Binder design against an archaeal universal stress protein

Target, a universal stress protein from Archaea: MNILVPLLSGKEDNPEFIKAITTNGKKIILLQIVDKEFLTKTSTAMGEVMQNQALLTKVKKSIQAKKKKVEEITEWGTTIKKILSIAILQKVDKVFLVKQDNQFFGDILKAMKKEKIPYEIIEVKDEEKKEKGFNFLNKLNK

Starting design, an 81-residue minibinder: DDDVEILVKIILIFAEYVIRNNRDPREVGRMSVENFRKVFTDEKIREAAKIVQKEVEKIKDETARRKAKELAKAIEEIASQ

Predicted starting complex, target first:
Amino acid sequence: MNILVPLLSGKEDNPEFIKAITTNGKKIILLQIVDKEFLTKTSTAMGEVMQNQALLTKVKKSIQAKKKKVEEITEWGTTIKKILSIAILQKVDKVFLVKQDNQFFGDILKAMKKEKIPYEIIEVKDEEKKEKGFNFLNKLNK
Amino acid sequence: DDDVEILVKIILIFAEYVIRNNRDPREVGRMSVENFRKVFTDEKIREAAKIVQKEVEKIKDETARRKAKELAKAIEEIASQ
């Protein structure tokens, strides 16, 4: 199965999520989306890109350790449109997402359902220390 | 070295941003180094910038190549100050 993993939640390095995507996927495509509003909030957007790239590197290494094929794609644009377009262009079998409890996540699911793109939602345990484990800028406090 | 690998990828993303949006490479370079210094040493920043300078020579479009190279050079120069 070829799967798409958009980096949305910041929790994609969670061991339960890694197990799910490596058990189901033979080829995993990691998708980073750089929002088109980058120009208006460039300094904040640079920090987000740095955090997402650190997460992507960690997730990619975890997938490679399971001896699965992994590719990276970076796209500029709106998140929903790019998830849909990449899922279609890459002919992915399913999109894997970490569950989020917010309106934007709901909008993504509605869009994928409308376009009949298969998806699976993986709920990971919400832990108090998640900010320590994935925040790239926390390296400065060590 | 994970830090250099991460930096190379980030600089390439910022180079594409500069190209796609016709941004001033030197302005983006200054902002990039300001952000990089929060996490990375200047030595790692310079090393990554040098690698990117070589990687962007593959770009066929002359204007895009020049802007990407100018960004990477600016990052290296600023991280040397």

Nothing was measured in the laboratory; every structure and every effect on binding is a model's prediction.

1. The first swap was Lys38Tyr, in the binder's second helix, where the lysine had no steady contact with the target. With Lys38Tyr, the binder was predicted to bind far less tightly, and the starting design remained the baseline. The variant could not be placed reliably on the target. Trading a flexible, charged chain for an aromatic ring is a large change, but the contacts did not explain its cost.

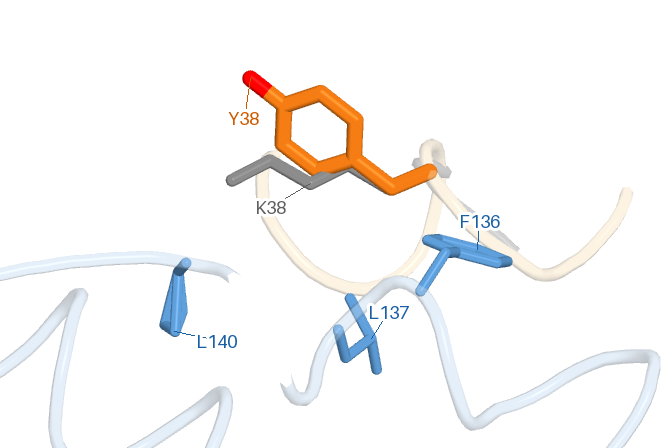
Lys38Tyr near target Phe136, Leu137 and Leu140, with the old side chain in gray, the new one in orange and target residues in blue. The close-ups each come from a single predicted structure, whose polar contacts are dashed; some don't hold up in repeat predictions, and the text doesn't count them.

2. Asn35Asp and Lys38Glu came together in the second helix, where Asn35 rested against target Met46 and Lys38 had no regular partner. The pair pushed predicted binding sharply downward and was dropped. No dependable binding arrangement emerged. Two new negative charges beside a largely nonpolar surface may have been costly, though neither swap could be blamed individually.

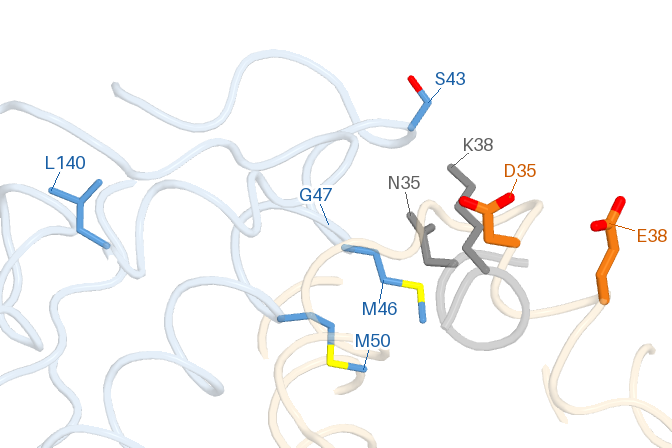
Asn35Asp and Lys38Glu with target Ser43, Met46, Gly47, Met50 and Leu140.

3. Met31Glu replaced a second-helix methionine that lay against target Thr42 and Met46. One would expect this variant to bind much more weakly than the baseline, which stayed. Its position on the target was uncertain. A carboxylate gives up favorable interactions with water when covered, and these neighbors probably offered little in return.

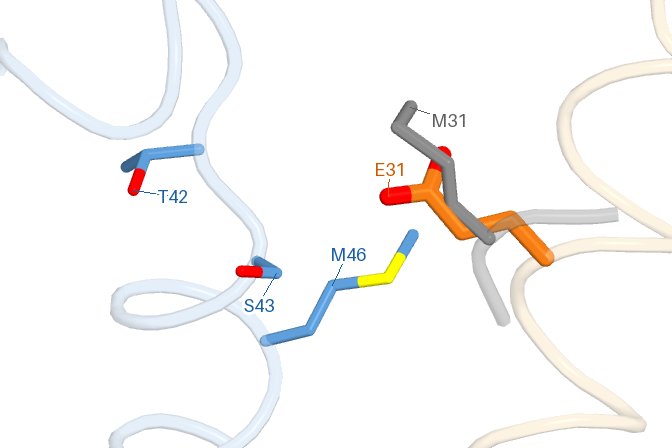
Met31Glu with target Thr42, Ser43 and Met46.

4. Ile13Leu and Phe14Met altered adjacent residues of the binder's first helix. Ile13 touched target Val49 and Trp76, while Phe14 touched target Phe38, Met46 and Val49. With both swaps, the modelled binder held the target far less tightly, and neither was kept. No trustworthy complex resulted. Since both replacements were still hydrophobic, this patch seemed to care about shape at one or both positions.

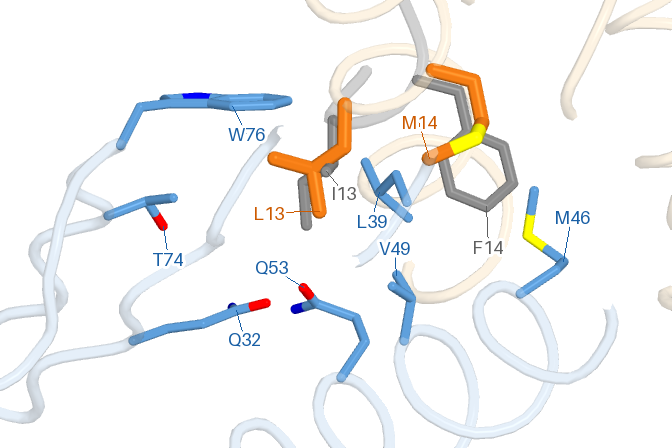
Ile13Leu and Phe14Met with target residues including Met46, Val49 and Trp76.

5. Glu5Arg reversed the charge of a first-helix residue that only grazed target Lys61. The swap drove predicted binding steeply downward and was discarded. Binder Ile13 picked up a contact with target Gln53, but the arginine sat close to the positive charge of Lys61. Repulsion was the likely cause, a reminder that charges act even where side chains hardly meet.

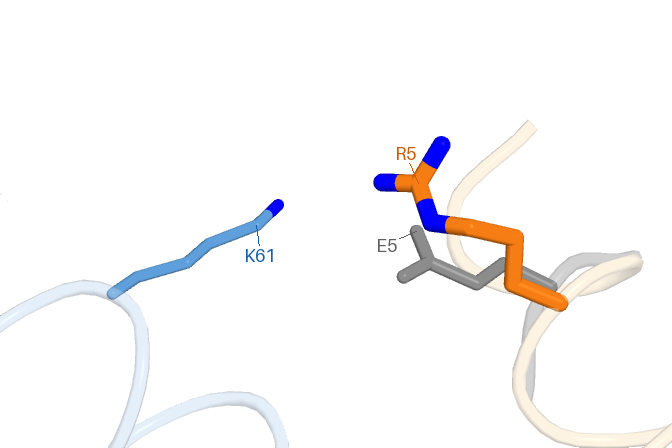
Glu5Arg with target Lys61.

6. Glu16Pro replaced a first-helix glutamate that leaned on target Trp76. The variant would be expected to bind far more weakly than the baseline and was set aside. The model found no convincing placement for it. Proline lacks the backbone NH needed for helical hydrogen bonding, so it probably distorted the helix carrying much of the interface.

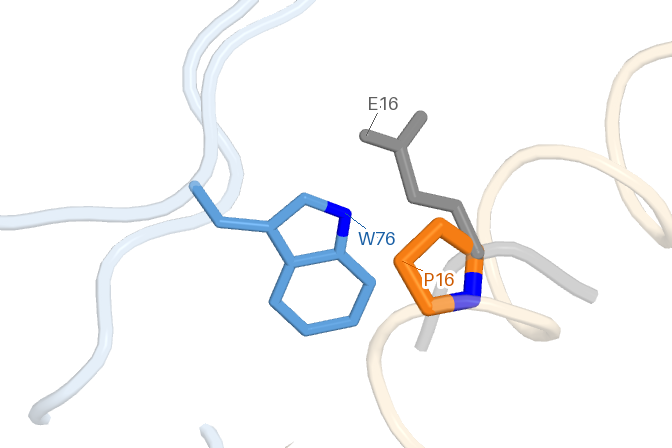
Glu16Pro with target Trp76.

7. Arg23Lys changed a binder loop residue that brushed target Thr42. With Arg23Lys, the binder appeared in the model to bind less tightly, so the arginine stayed. The lysine kept the charge but had no lasting target contact. Arginine's longer reach may have helped, although so faint a contact was a thin explanation.

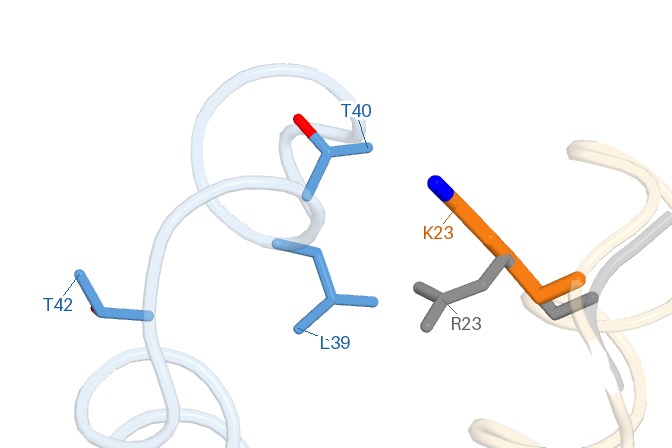
Arg23Lys with target Leu39, Thr40 and Thr42.

8. Ile13Thr in the first helix was paired with Phe36Met in the second. Ile13 sat against target Val49 and Trp76, and Phe36 against target Met50. Together the swaps sent predicted binding far downward, and both were rejected. The complex could not be modelled with confidence. A polar threonine on a hydrophobic patch, the loss of an aromatic ring, or both could have been responsible.

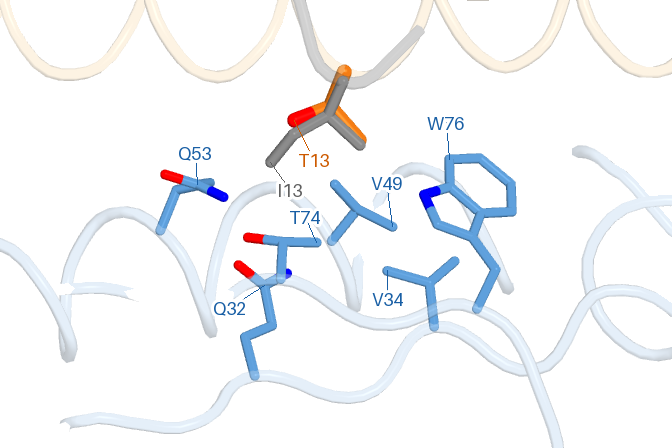
Ile13Thr with target residues including Val34, Val49 and Trp76.

9. Lys38Gln put a neutral amide in place of the second-helix lysine that had no steady target partner. One would expect weaker binding than with the baseline, which was retained. The glutamine found no partner either, though binder Ile13 gained a contact with target Gln53. The contacts left the loss unexplained; the lysine may have served the binder's own helix or charge balance.

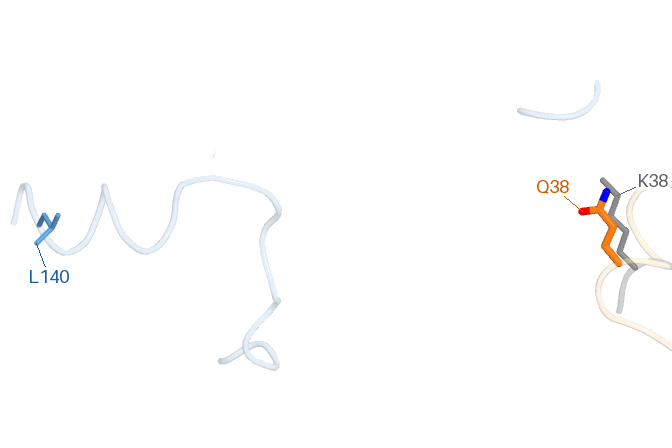
Lys38Gln with target Leu140.

10. Ile10Thr changed a first-helix residue that pressed against target Met50 and Gln53. With Ile10Thr, the binder was predicted to bind more tightly, and this variant became the baseline. The threonine touched only Met50, while binder Ile13 now reached Gln53. That new contact had also appeared in two losing variants, so it was not sufficient on its own. More plausibly, the smaller side chain relieved crowding.

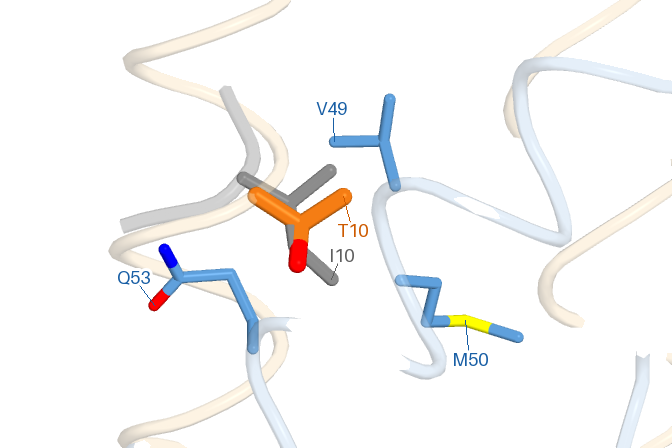
Ile10Thr with target Val49, Met50 and Gln53.

11. Ile6Val shortened a first-helix side chain lying across target Gln53, Ala54 and Thr57. The swap pushed predicted binding upward and joined Thr10 in the baseline. Valine, also branched and nonpolar, kept all three partners with one carbon fewer. It evidently covered this stretch of target helix adequately, but the contacts gave no reason for the gain.

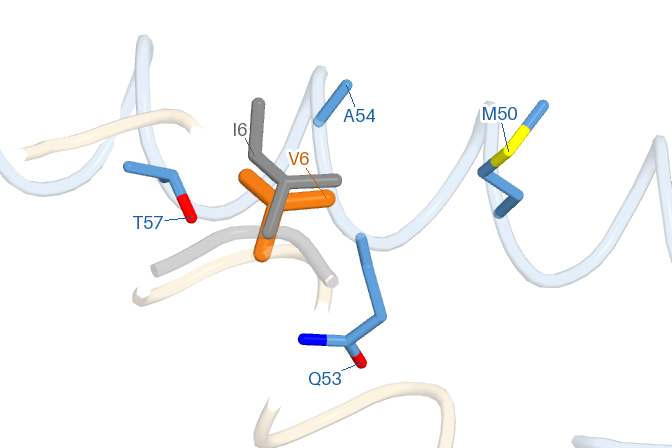
Ile6Val with target Met50, Gln53, Ala54 and Thr57.

12. Glu16Gln was combined with Lys38Arg. In the baseline, binder Glu16 lay against target Trp76 and hydrogen-bonded to it, while Lys38 just reached target Leu140. This variant would be expected to bind more weakly, and it was not kept. Gln16 preserved both interactions and binder Arg20 gained contact with Trp76, but Arg38 had no steady partner. Suspicion fell on Arg38, given the earlier losses at that position, although the pair did not isolate it.

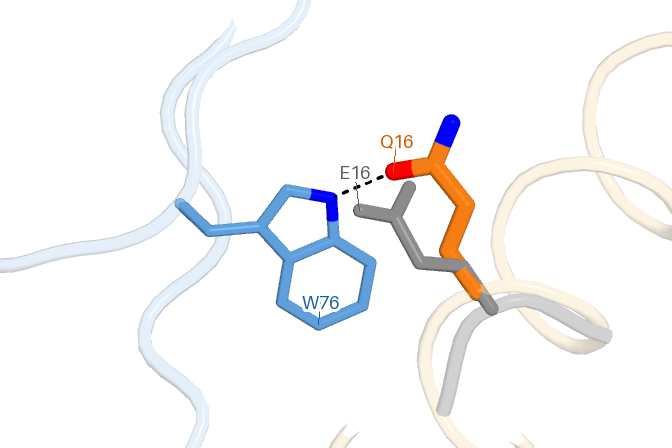
Glu16Gln with target Trp76.

13. Glu16Gln came next with Phe40Tyr. Glu16 had its hydrogen bond and packing with target Trp76, and Phe40, in a binder loop, touched target Met50. With these swaps, the modelled binder gripped the target more tightly, and both entered the baseline. Gln16 and Tyr40 kept their predecessors' contacts. Tyrosine's hydroxyl may have suited a partly exposed site while its ring still covered the methionine, but this variant could not apportion the credit.

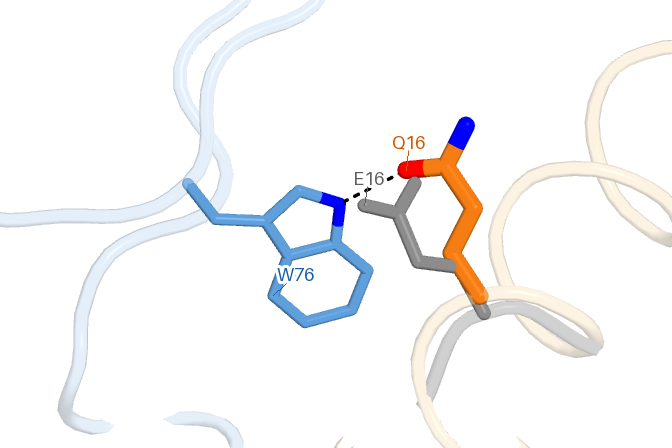
Glu16Gln with target Trp76.

14. Asn21Ala in the first helix accompanied Met31Lys in the second. Asn21 skimmed target Leu39, and Met31 rested on target Thr42 and Met46. The pair moved predicted binding upward and was carried forward. Ala21 lightly touched target Lys36 and Thr40, while Lys31 kept only Met46, against which its hydrocarbon stem could lie with the charge left in water. Binder Tyr17 gained hydrogen bonds to the backbone of target Leu39 and Thr40, and Ile13 exchanged target Gln53 for Val34. Binder Asp2 lost target Thr57, and Phe14 lost target Phe38. The binder seemed to have resettled in a way that favored Tyr17, through either swap or both.

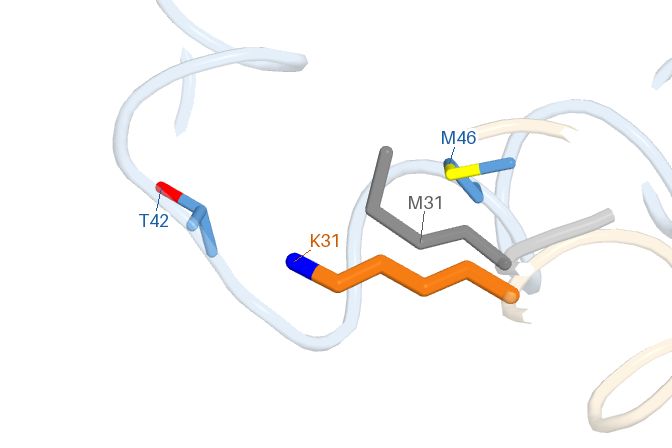
Met31Lys with target Thr42 and Met46.

15. Val6Glu and Ser32Leu changed one residue in each of the first two helices. Val6 covered target Gln53, Ala54 and Thr57, and Ser32 scarcely met target Met46. One would expect weaker binding than with the baseline, so both swaps were dropped. Glu6 added a hydrogen bond to Thr57 and Leu32 settled against Met46. Among other shifts, however, binder Asp2 lost target Lys61, Thr10 lost target Met50, and Tyr17 lost its bond to the target's Leu39 backbone. The new contacts apparently came at the expense of better ones.

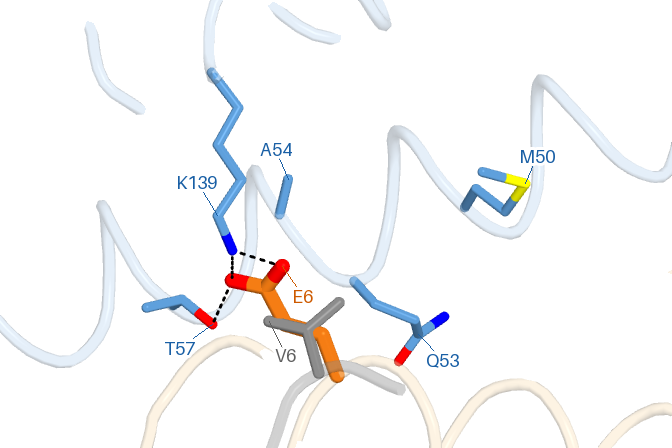
Val6Glu with target residues including Gln53, Ala54 and Thr57.

16. Gln16Glu restored the original charge at the first-helix position lying against target Trp76. With Gln16Glu, the binder was predicted to bind about as tightly, and the baseline kept glutamine. The Trp76 contact persisted. Binder Tyr17 and Ala21 came to rest on target Lys36, while Arg20 lost its backbone hydrogen bond to that residue. Charge at position 16 seemed to matter little, which pointed to Phe40Tyr for the gain in variant 13 and Lys38Arg for the loss in variant 12.

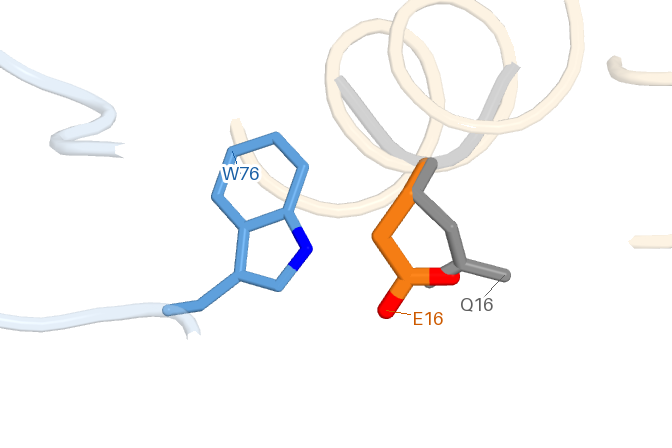
Gln16Glu with target Trp76.

17. Glu5Asp shortened the first-helix acid that glanced off target Thr57 and Lys61. Basically, the swap left predicted binding where it was, and it was not adopted. Asp5 only grazed Thr57; binder Ala21 gained contact with target Lys36, and Arg20 lost its backbone bond there. Read alongside Glu5Arg, this suggested that the sign of the charge mattered more than the length of the chain.

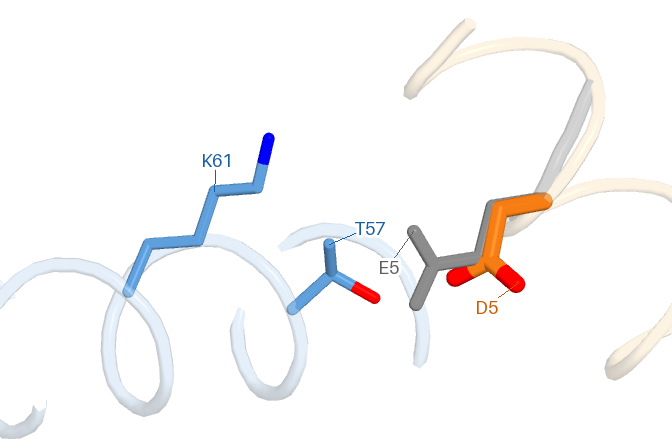
Glu5Asp with target Thr57 and Lys61.

18. Val6Ile returned the starting residue to the first-helix site over target Gln53, Ala54 and Thr57. The variant would be expected to bind about as tightly as the baseline, and valine stayed. Isoleucine touched the same three residues. Valine's earlier advantage may therefore have depended on the surrounding sequence, which had since changed.

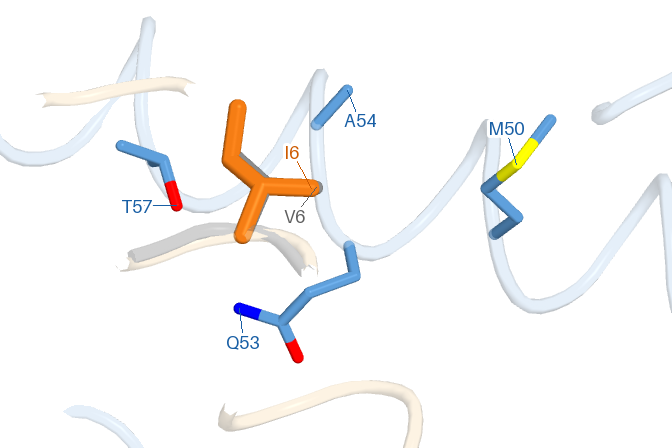
Val6Ile with target Met50, Gln53, Ala54 and Thr57.

19. Thr10Leu enlarged the first-helix residue that touched target Met50. With Thr10Leu, the modelled binder held the target less tightly, and threonine was retained. Leucine reached target Val49, Met50 and Gln53, while binder Lys9 gained packing with target Glu72 and Val39 with target Met50. However, binder Val6 lost target Gln53, Asn35 lost target Gly47, and Arg20 lost its backbone bond to target Lys36. As with the original isoleucine, extra bulk here probably kept the neighbors from seating well.

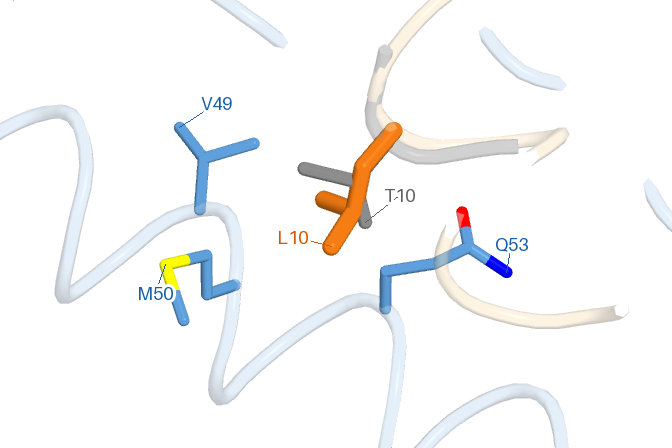
Thr10Leu with target Val49, Met50 and Gln53.

The best design overall was variant 14, carrying Ile6Val, Ile10Thr, Glu16Gln, Asn21Ala, Met31Lys and Phe40Tyr. It was predicted to bind far better than the starting design, and its interface was modelled with confidence.

Final design: DDDVEVLVKTILIFAQYVIRANRDPREVGRKSVENFRKVYTDEKIREAAKIVQKEVEKIKDETARRKAKELAKAIEEIASQ

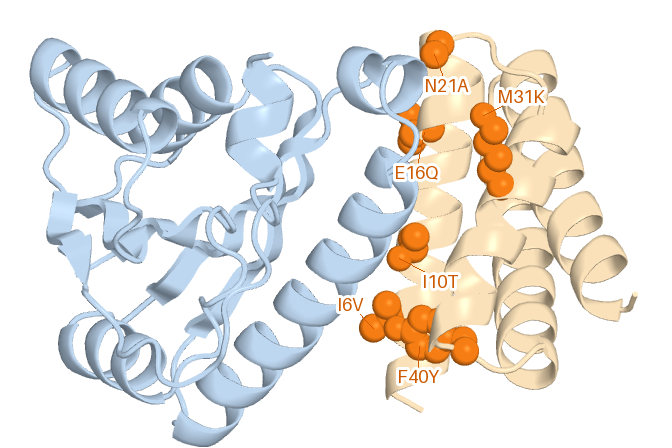
The whole final complex, with the target in pale blue, the binder in pale orange and the side chains that differ from the start as orange spheres.

The predictions favored a binder whose first helix fitted the target's hydrophobic surface closely. Binder Ile13 lay against target Val34, Val49, Thr74 and Trp76, and Phe14 against target Met46 and Val49. Position 10 did best with a small threonine over target Met50, and position 6 accepted valine or isoleucine. Binder Phe36 and Tyr40 added aromatic cover for Met50, while Lys31 rested on target Met46.

Polar contacts framed this patch. Binder Asp2 and Lys9 formed salt bridges with target Lys61 and Glu72, respectively. Binder Tyr17 hydrogen-bonded to target Leu39 and Thr40, and Asn35 to the backbone of target Gly47. Binder Arg20 lay against target Trp76, as did either glutamine or glutamate at position 16. The predictions also favored an acid at binder position 5, arginine at 23 and lysine at 38, despite their sparse contacts.

The changes to avoid, by these predictions, were a positive charge facing target Lys61, proline within the first helix, glutamate at binder position 31 and extra bulk at position 10. Swaps at binder positions 13, 14, 35 and 36 also fared badly, though they were only tried in pairs.